Substitutions in a nanobody designed against a DUF433 domain-containing protein

The target was a DUF433 domain-containing protein from the Terrabacteria group.

Target sequence: MDAHPGIIFRPGPGGRRAGLPGGPDVWEVVRVLRDIEARDEAAIEKTAKLTGLAVYQARTAARYYQEFTNEVDAWIAEVDRQAEEAYPHRTAR

Starting nanobody, numbered sequentially along its chain: QVQLQESGGGLVQPGGSLRLSCIASGRTSSLYMLGWFRQVPGKERTFVSGITTSLSYPYYVNSVKGRFTISRDRAKNTVYLQMNSLKPEDTAVYYCAAAEEPFEWDYWGQGTQVTVSS

In silico complex, binder last:
Amino acid sequence: MDAHPGIIFRPGPGGRRAGLPGGPDVWEVVRVLRDIEARDEAAIEKTAKLTGLAVYQARTAARYYQEFTNEVDAWIAEVDRQAEEAYPHRTAR
Amino acid sequence: QVQLQESGGGLVQPGGSLRLSCIASGRTSSLYMLGWFRQVPGKERTFVSGITTSLSYPYYVNSVKGRFTISRDRAKNTVYLQMNSLKPEDTAVYYCAAAEEPFEWDYWGQGTQVTVSS
Repeated sequence: MDAHPGIIFRPGPGGRRAGLPGGPDVWEVVRVLRDIEARDEAAIEKTAKLTGLAVYQARTAARYYQEFTNEVDAWIAEVDRQAEEAYPHRTAR
Repeated sequence: QVQLQESGGGLVQPGGSLRLSCIASGRTSSLYMLGWFRQVPGKERTFVSGITTSLSYPYYVNSVKGRFTISRDRAKNTVYLQMNSLKPEDTAVYYCAAAEEPFEWDYWGQGTQVTVSS
């Protein structure tokens, strides 16, 4: 599997964690993108403004999401699950 | 490597407000998330709210949505929890926490008491 230009991968509890080098993870950018009431390029441009990213970085995250939708959605779902009232978080000793 | 210090707890009447602060120091550049937990005596610590250090994206448990707001001051390495419309069931010791990996809360403050009572 070839590397995606502008994307790096780290491990995480929700599986591999795609991210922008020196920037946020893809799932973080996608959460912003999904909350926007615009479509296509307008949504990408607004996402870039809200996140402080360059437009090409926001587009890179959006393109990754389009190809690996299930992977990124699973990450968002796991994050949302951990914000549930009854979720048992690991705490320090 | 990371030290957390809370402040801002106290006694308040139902419907009132408090603002908690947590200053992070030490090796803070490696932090992924900051957050707040609370604990009632005899029960486990439970998640209240969290914020990512990259985009400052907030997370809340359902019981506090619309009443609590998490925010941060990147320059001061400080995270805040603005607590409005407080209820008696919000009474707890509130702990600041930090994670170097998503939701792996390895660093903790000493806690600050919040008491909501008539």

All structures and binding effects described here were predicted by computation, and none was measured.

(1) The first variant changed the binder's L to I at position 55 and E to F at position 101. The predicted verdict was reduced binding. In the starting design, L55 in CDR2 lay against the target's P24, E28 and T51, while E101 in CDR3 formed a salt bridge with target R17. Phenylalanine cannot supply that charge, but the variant could not be placed reliably on the target, so the cause remained uncertain. The starting sequence stayed as the working design.

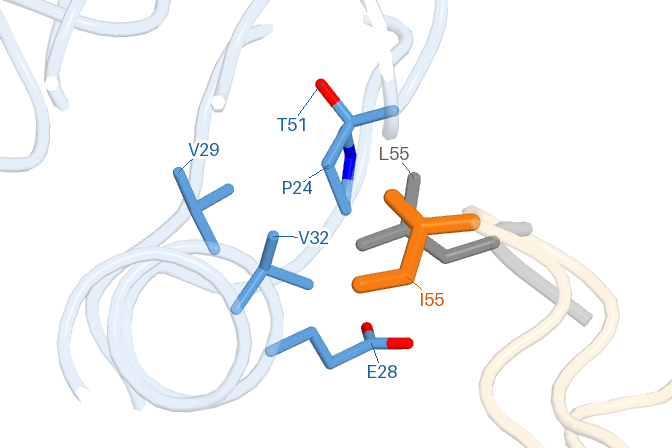
L to I at binder position 55, with the old side chain in gray, the new one in orange, and target residues including P24, E28 and T51 in blue. These views use one predicted model apiece and draw its polar contacts as dashes; the text goes by what most predictions agree on, which may be fewer bonds.

(2) In silico, L to I at position 55, Y to L at position 57 and E to F at position 101 together left affinity about the same. Binder I55 kept the leucine's partners, and L57 traded the tyrosine's contacts with target R31 and V32 for W27, E28 and R31. Binder F101 rested on target G12 and P13 in place of the salt bridge, and binder Y32 gained a hydrogen bond to target E28. Only L57 distinguished this variant from the first, so it apparently offset the cost of the other substitutions. The working design was retained.

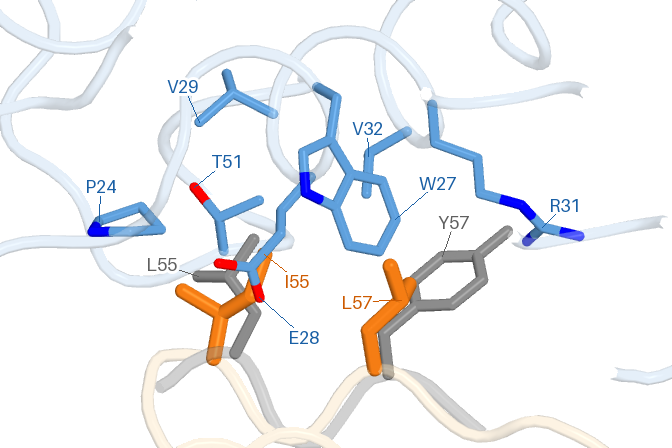
L to I at position 55 and Y to L at position 57, beside target P24, W27, E28 and R31.

(3) With T to V at position 52, L to W at position 55 and F to I at position 103, the binder was predicted to be a far looser partner, and the variant was dropped. Valine lacks the hydroxyl with which binder T52 could hydrogen-bond to target E28, and tryptophan may have crowded the site by target P24 and T51. The binder also lost the F103 ring that had covered target V79 and Q82. No dependable structure emerged to separate these possibilities.

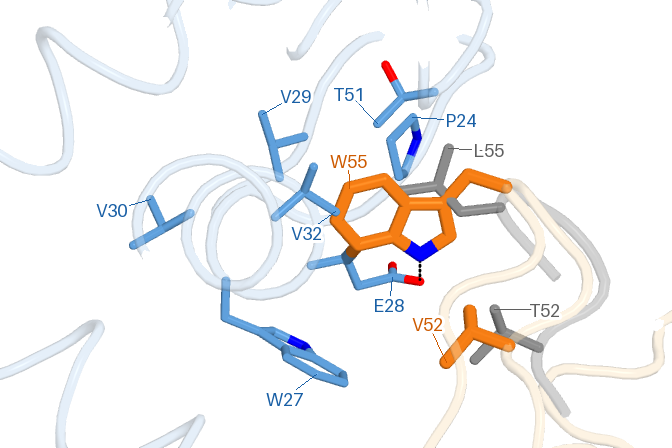
L to W at position 55 and T to V at position 52, near target P24, E28 and T51.

(4) The combination of Y to K at position 32, Y to F at position 59 and F to W at position 103 was computed to be unfavorable and was not kept. Binder Y32, in CDR1, had hydrogen-bonded to target D25 and W27, while binder Y59 lay against target W27, R31 and V79. The new arrangement was uncertain. Losing the ring at 32, losing the hydroxyl at 59 or adding bulk at 103 could each have contributed.

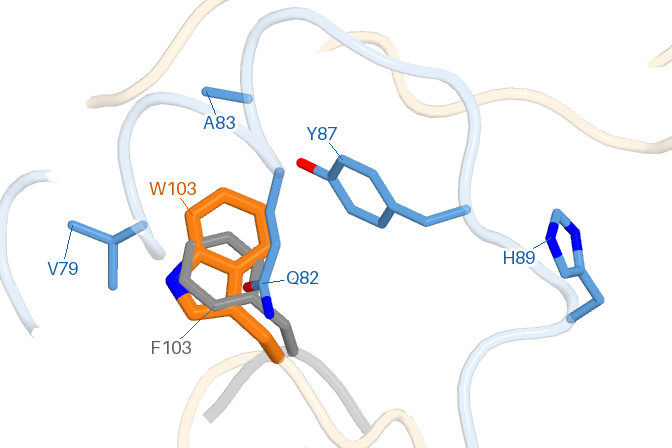
F to W at position 103, with target V79, Q82, A83 and H89.

(5) For Y to K at position 32, Y to N at position 57 and W to F at position 105, the modelled verdict was reduced binding, and the working design stood. The original binder residues had contacted target W27, the R31 and V32 pair, and H89, respectively. Every substitution removed or shrank an aromatic ring, which may have weakened packing, although no trustworthy complex was available to confirm it.

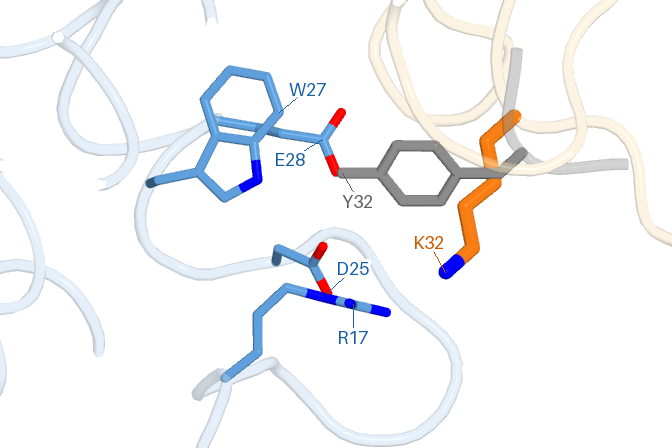
Y to K at position 32, near target D25, W27 and E28.

(6) In silico, Y to F at position 32, S to G at position 54 and L to P at position 55 lowered affinity sharply, and were discarded. Phenylalanine lacks the hydroxyl that binder Y32 offered to target D25 and W27. Binder S54 and L55 had both touched target P24, and proline, which restricts the backbone and has no amide hydrogen, may have distorted that part of CDR2. The binding geometry was unresolved, so no single substitution could be blamed.

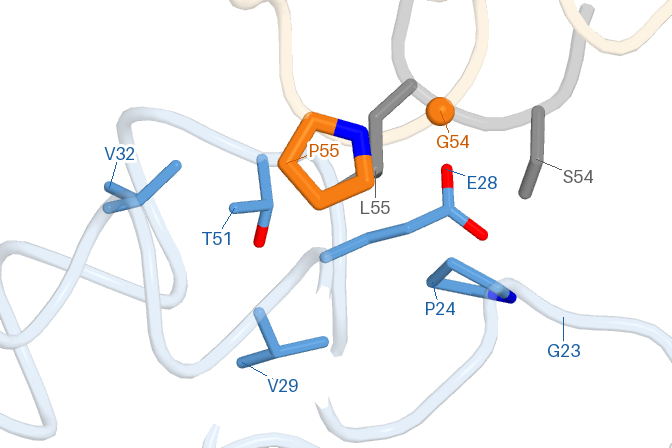
L to P at position 55 and S to G at position 54, beside target P24, E28 and T51.

(7) With Y to F at position 57 and W to Y at position 105, the nanobody was expected to be a looser partner, and neither substitution was carried forward. Binder Y57 had leaned on target R31 and V32, and binder W105 on target H89. Both replacements preserved an aromatic ring, yet the variant found no convincing placement. The earlier contacts did not readily explain this loss.

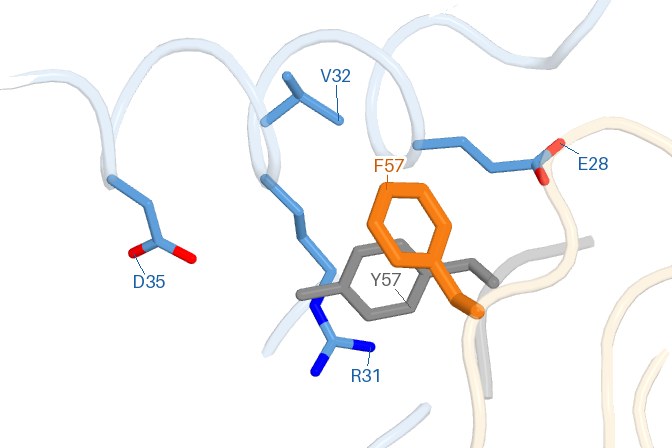
Y to F at position 57, with target E28, R31, V32 and D35.

(8) The set of Y to F at position 57, P to L at position 102 and W to Y at position 105 was predicted to be unfavorable and was set aside. Binder P102 had sat against target R17 and W75, and leucine may have made CDR3 more flexible. However, the structure was again uncertain, and the other two substitutions had already fared worse without it.

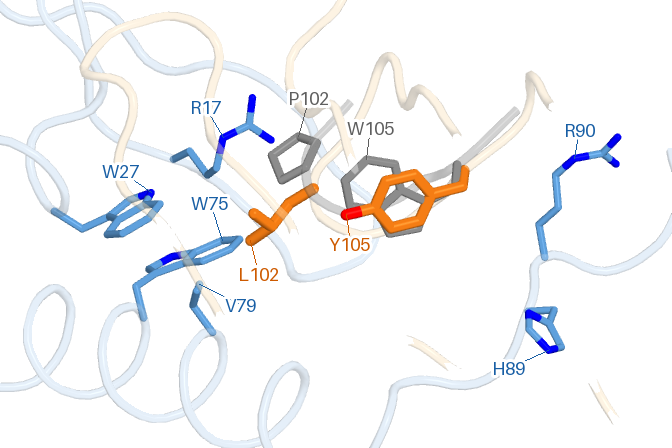
P to L at position 102 and W to Y at position 105, among target R17, W75 and H89.

(9) The computed verdict on L to I at position 55, Y to L at position 57 and F to T at position 103 was improved binding. Binder I55 and L57 made the same contacts as in variant 2. The smaller, polar T103 met target E78 and Q82, where phenylalanine had met V79 and Q82. Binder Y59 reached target D80, and binder W105 exchanged its packing against target H89 for a hydrogen bond to Q82. Removing the ring at 103 may have let CDR3 settle differently along this helix, although that substitution was not tested alone. This variant became the working design.

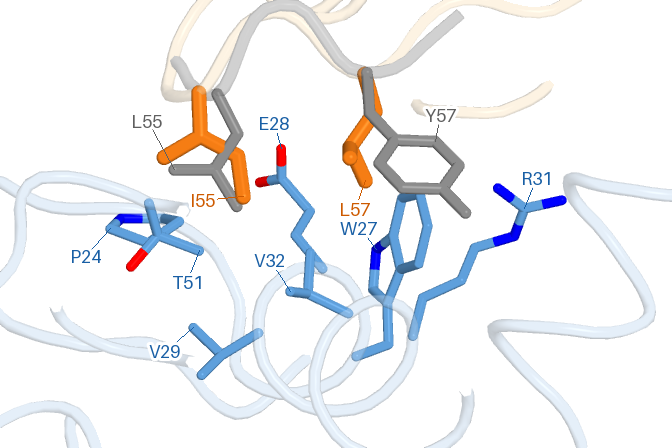
L to I at position 55 and Y to L at position 57, with target W27, E28, R31 and T51.

(10) In silico, Y to R at position 59 and T to P at position 103 greatly lowered affinity, leaving the working design in place. Binder Y59 had spanned target W27, R31, V79 and D80. Arginine would replace that broad ring with a positive charge near target R31, while proline might bend CDR3 away from target E78 and Q82. Without a reliable structure, both explanations remained conjectural.

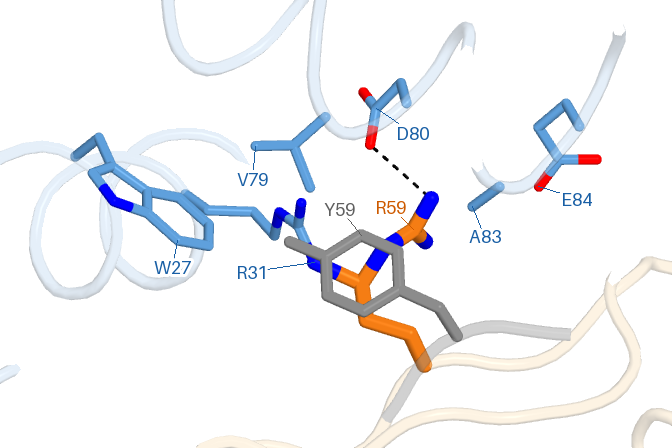
Y to R at position 59, surrounded by target W27, R31, V79 and D80.

(11) With T to S at position 52 and S to G at position 54, the binder was predicted to be a tighter partner. Binder S52 preserved the threonine's packing against target W27 and E28 and its hydrogen bond to E28. Whereas binder S54 had touched target P24, G54 hydrogen-bonded to E28 through its backbone, suggesting that the smaller residues let the loop fit around this glutamate. Elsewhere, binder S30 gained a backbone hydrogen bond to target R17, and binder Y32 lost its hydrogen bonds to target D25 and W27 while gaining contact with W75 and V79. Both substitutions entered the working design.

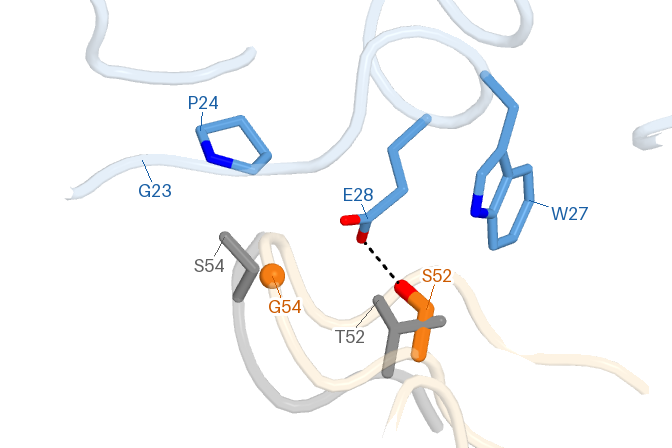
T to S at position 52 and S to G at position 54, beside target P24, W27 and E28.

(12) The combination of Y to I at position 32, S to T at position 52 and E to F at position 101 was computed to have little net effect. Binder Y32 had engaged target W27, W75, V79 and Q82, whereas I32 only grazed R17 and D25. Binder T52 kept the serine's contacts, but the backbone hydrogen bonds from binder S30 and G54 disappeared. Binder E101 no longer had a steady partner, so the new packing of F101 against target G12 and P13 may have helped balance these losses. The variant was not adopted.

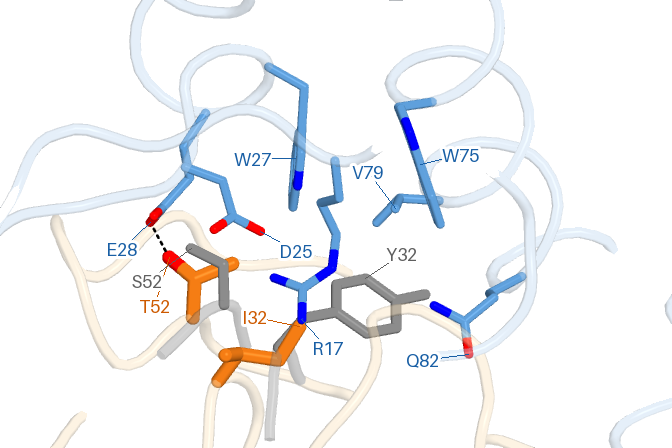
Y to I at position 32 and S to T at position 52, near target R17, D25, W27 and E28.

(13) For S to D at position 30, M to Y at position 33 and T to N at position 103, the predicted verdict was greatly reduced binding, and the working design was kept. Binder S30 had bonded to target R17 through its backbone, while binder M33 and T103 touched target V79 and E78, respectively. A rigid tyrosine may not have fitted where the flexible methionine did, but the complex was too uncertain to establish this.

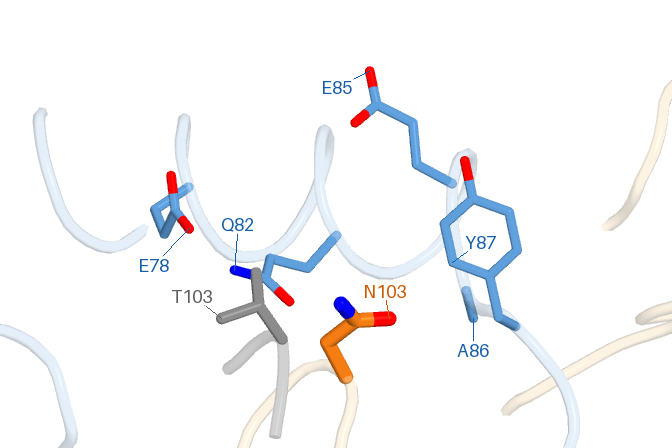
T to N at position 103, with target E78, Q82 and E85.

(14) In silico, M to Y at position 33, I to A at position 55 and D to H at position 106 lowered affinity severely, and none was retained. Alanine would remove much of the surface that binder I55 presented to target P24, E28 and T51, whereas binder D106 had only brushed target A92. No credible binding geometry emerged. The tyrosine at 33, shared with variant 13, was a plausible contributor but was never isolated.

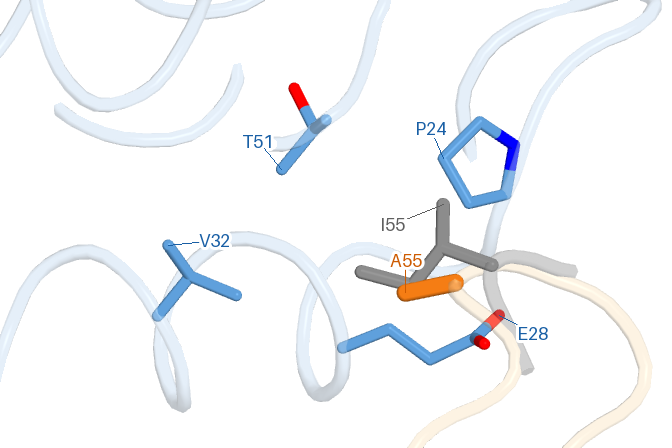
I to A at position 55, with the variant laid onto the earlier design's pose beside target P24, E28, V32 and T51.

(15) With Y to W at position 32, S to F at position 52 and E to R at position 100, the nanobody was expected to be a much looser partner, and the variant was discarded. Phenylalanine removed the hydroxyl of binder S52 beside target E28, and the larger rings at 32 and 52 may both have crowded target W27. The charge reversal at 100 also fell near target R17, which the glutamate had scarcely reached. These inferences rested on the old contacts, since the new placement was unreliable.

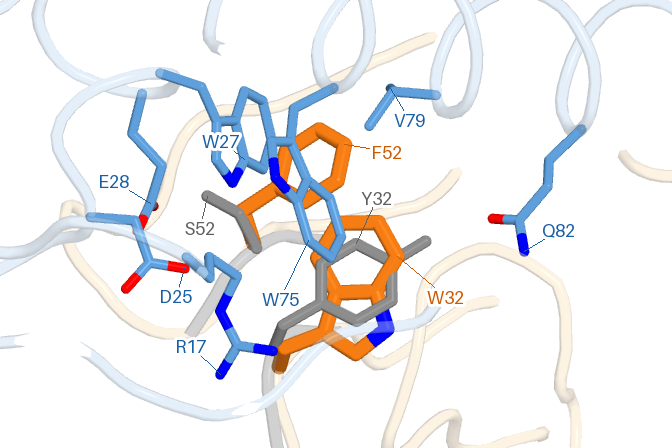
Y to W at position 32 and S to F at position 52, among target W27, E28, W75 and V79.

(16) The set of E to S at position 101, T to V at position 103 and D to I at position 106 was predicted to be favorable. Binder S101 lay against target P13, where glutamate had held no steady contact. Binder V103 gave up the threonine's contact with target E78 and only skimmed G14 and R90, while binder I106 remained marginal to target A92. Nearby, binder W105 gained a backbone-to-backbone hydrogen bond with target R90, and in the framework binder S63 recovered its original hydrogen bond to target E85. Removing two largely unpaired negative charges may have helped CDR3 approach the target's C-terminal loop, though no substitution could be credited alone. All three joined the working design.

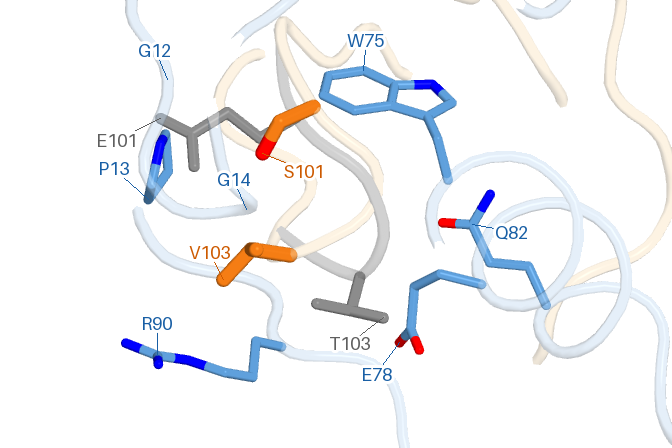
E to S at position 101 and T to V at position 103, near target P13, G14, E78 and R90.

Variant 16 was the best design overall, with a confidently modelled interface and far better predicted binding than the start. It carried S52, G54, I55, L57, S101, V103 and I106.

Final sequence: QVQLQESGGGLVQPGGSLRLSCIASGRTSSLYMLGWFRQVPGKERTFVSGISTGISLPYYVNSVKGRFTISRDRAKNTVYLQMNSLKPEDTAVYYCAAAESPVEWIYWGQGTQVTVSS

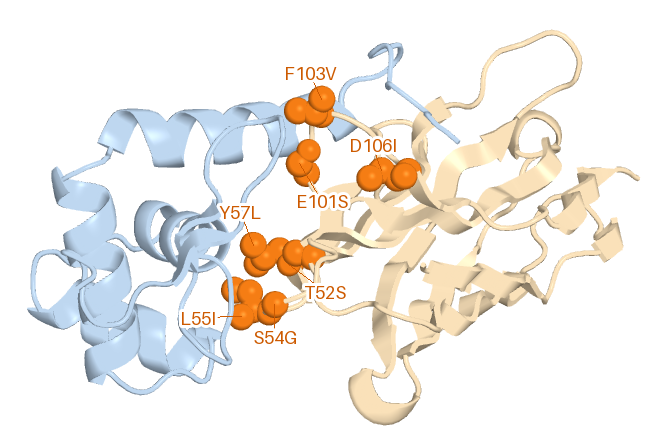
The whole final complex, with the target in pale blue, the binder in pale orange and the side chains that differ from the start as orange spheres.

The predictions favored a binder whose CDR2 fitted closely around target W27 and E28. This meant a small hydroxyl-bearing residue at binder position 52, glycine at 54, and medium-sized aliphatic side chains at 55 and 57 to cover target P24, T51 and R31. Binder tyrosines at 32 and 59 bridged target W27 and V79, although isoleucine at 32 was tolerated in one combination. In CDR3, the favored pattern was P102 against the target helix bearing W75 and V79, modest uncharged residues at 101, 103 and 106, and W105 hydrogen-bonded to target Q82 and the backbone of R90 and A92. Binder E104 added a salt bridge to target R90, and framework residues F37, F47, V61, S63 and W108 supported the target's stretch from Q82 to T91.

The predictions disfavored variants that removed the hydroxyl at binder position 52, put tryptophan, proline or alanine at 55, introduced a positive charge at 32 or 59, placed tyrosine at 33, or replaced W105. Because each of these substitutions came with others, they are best treated as cautions rather than individually established effects.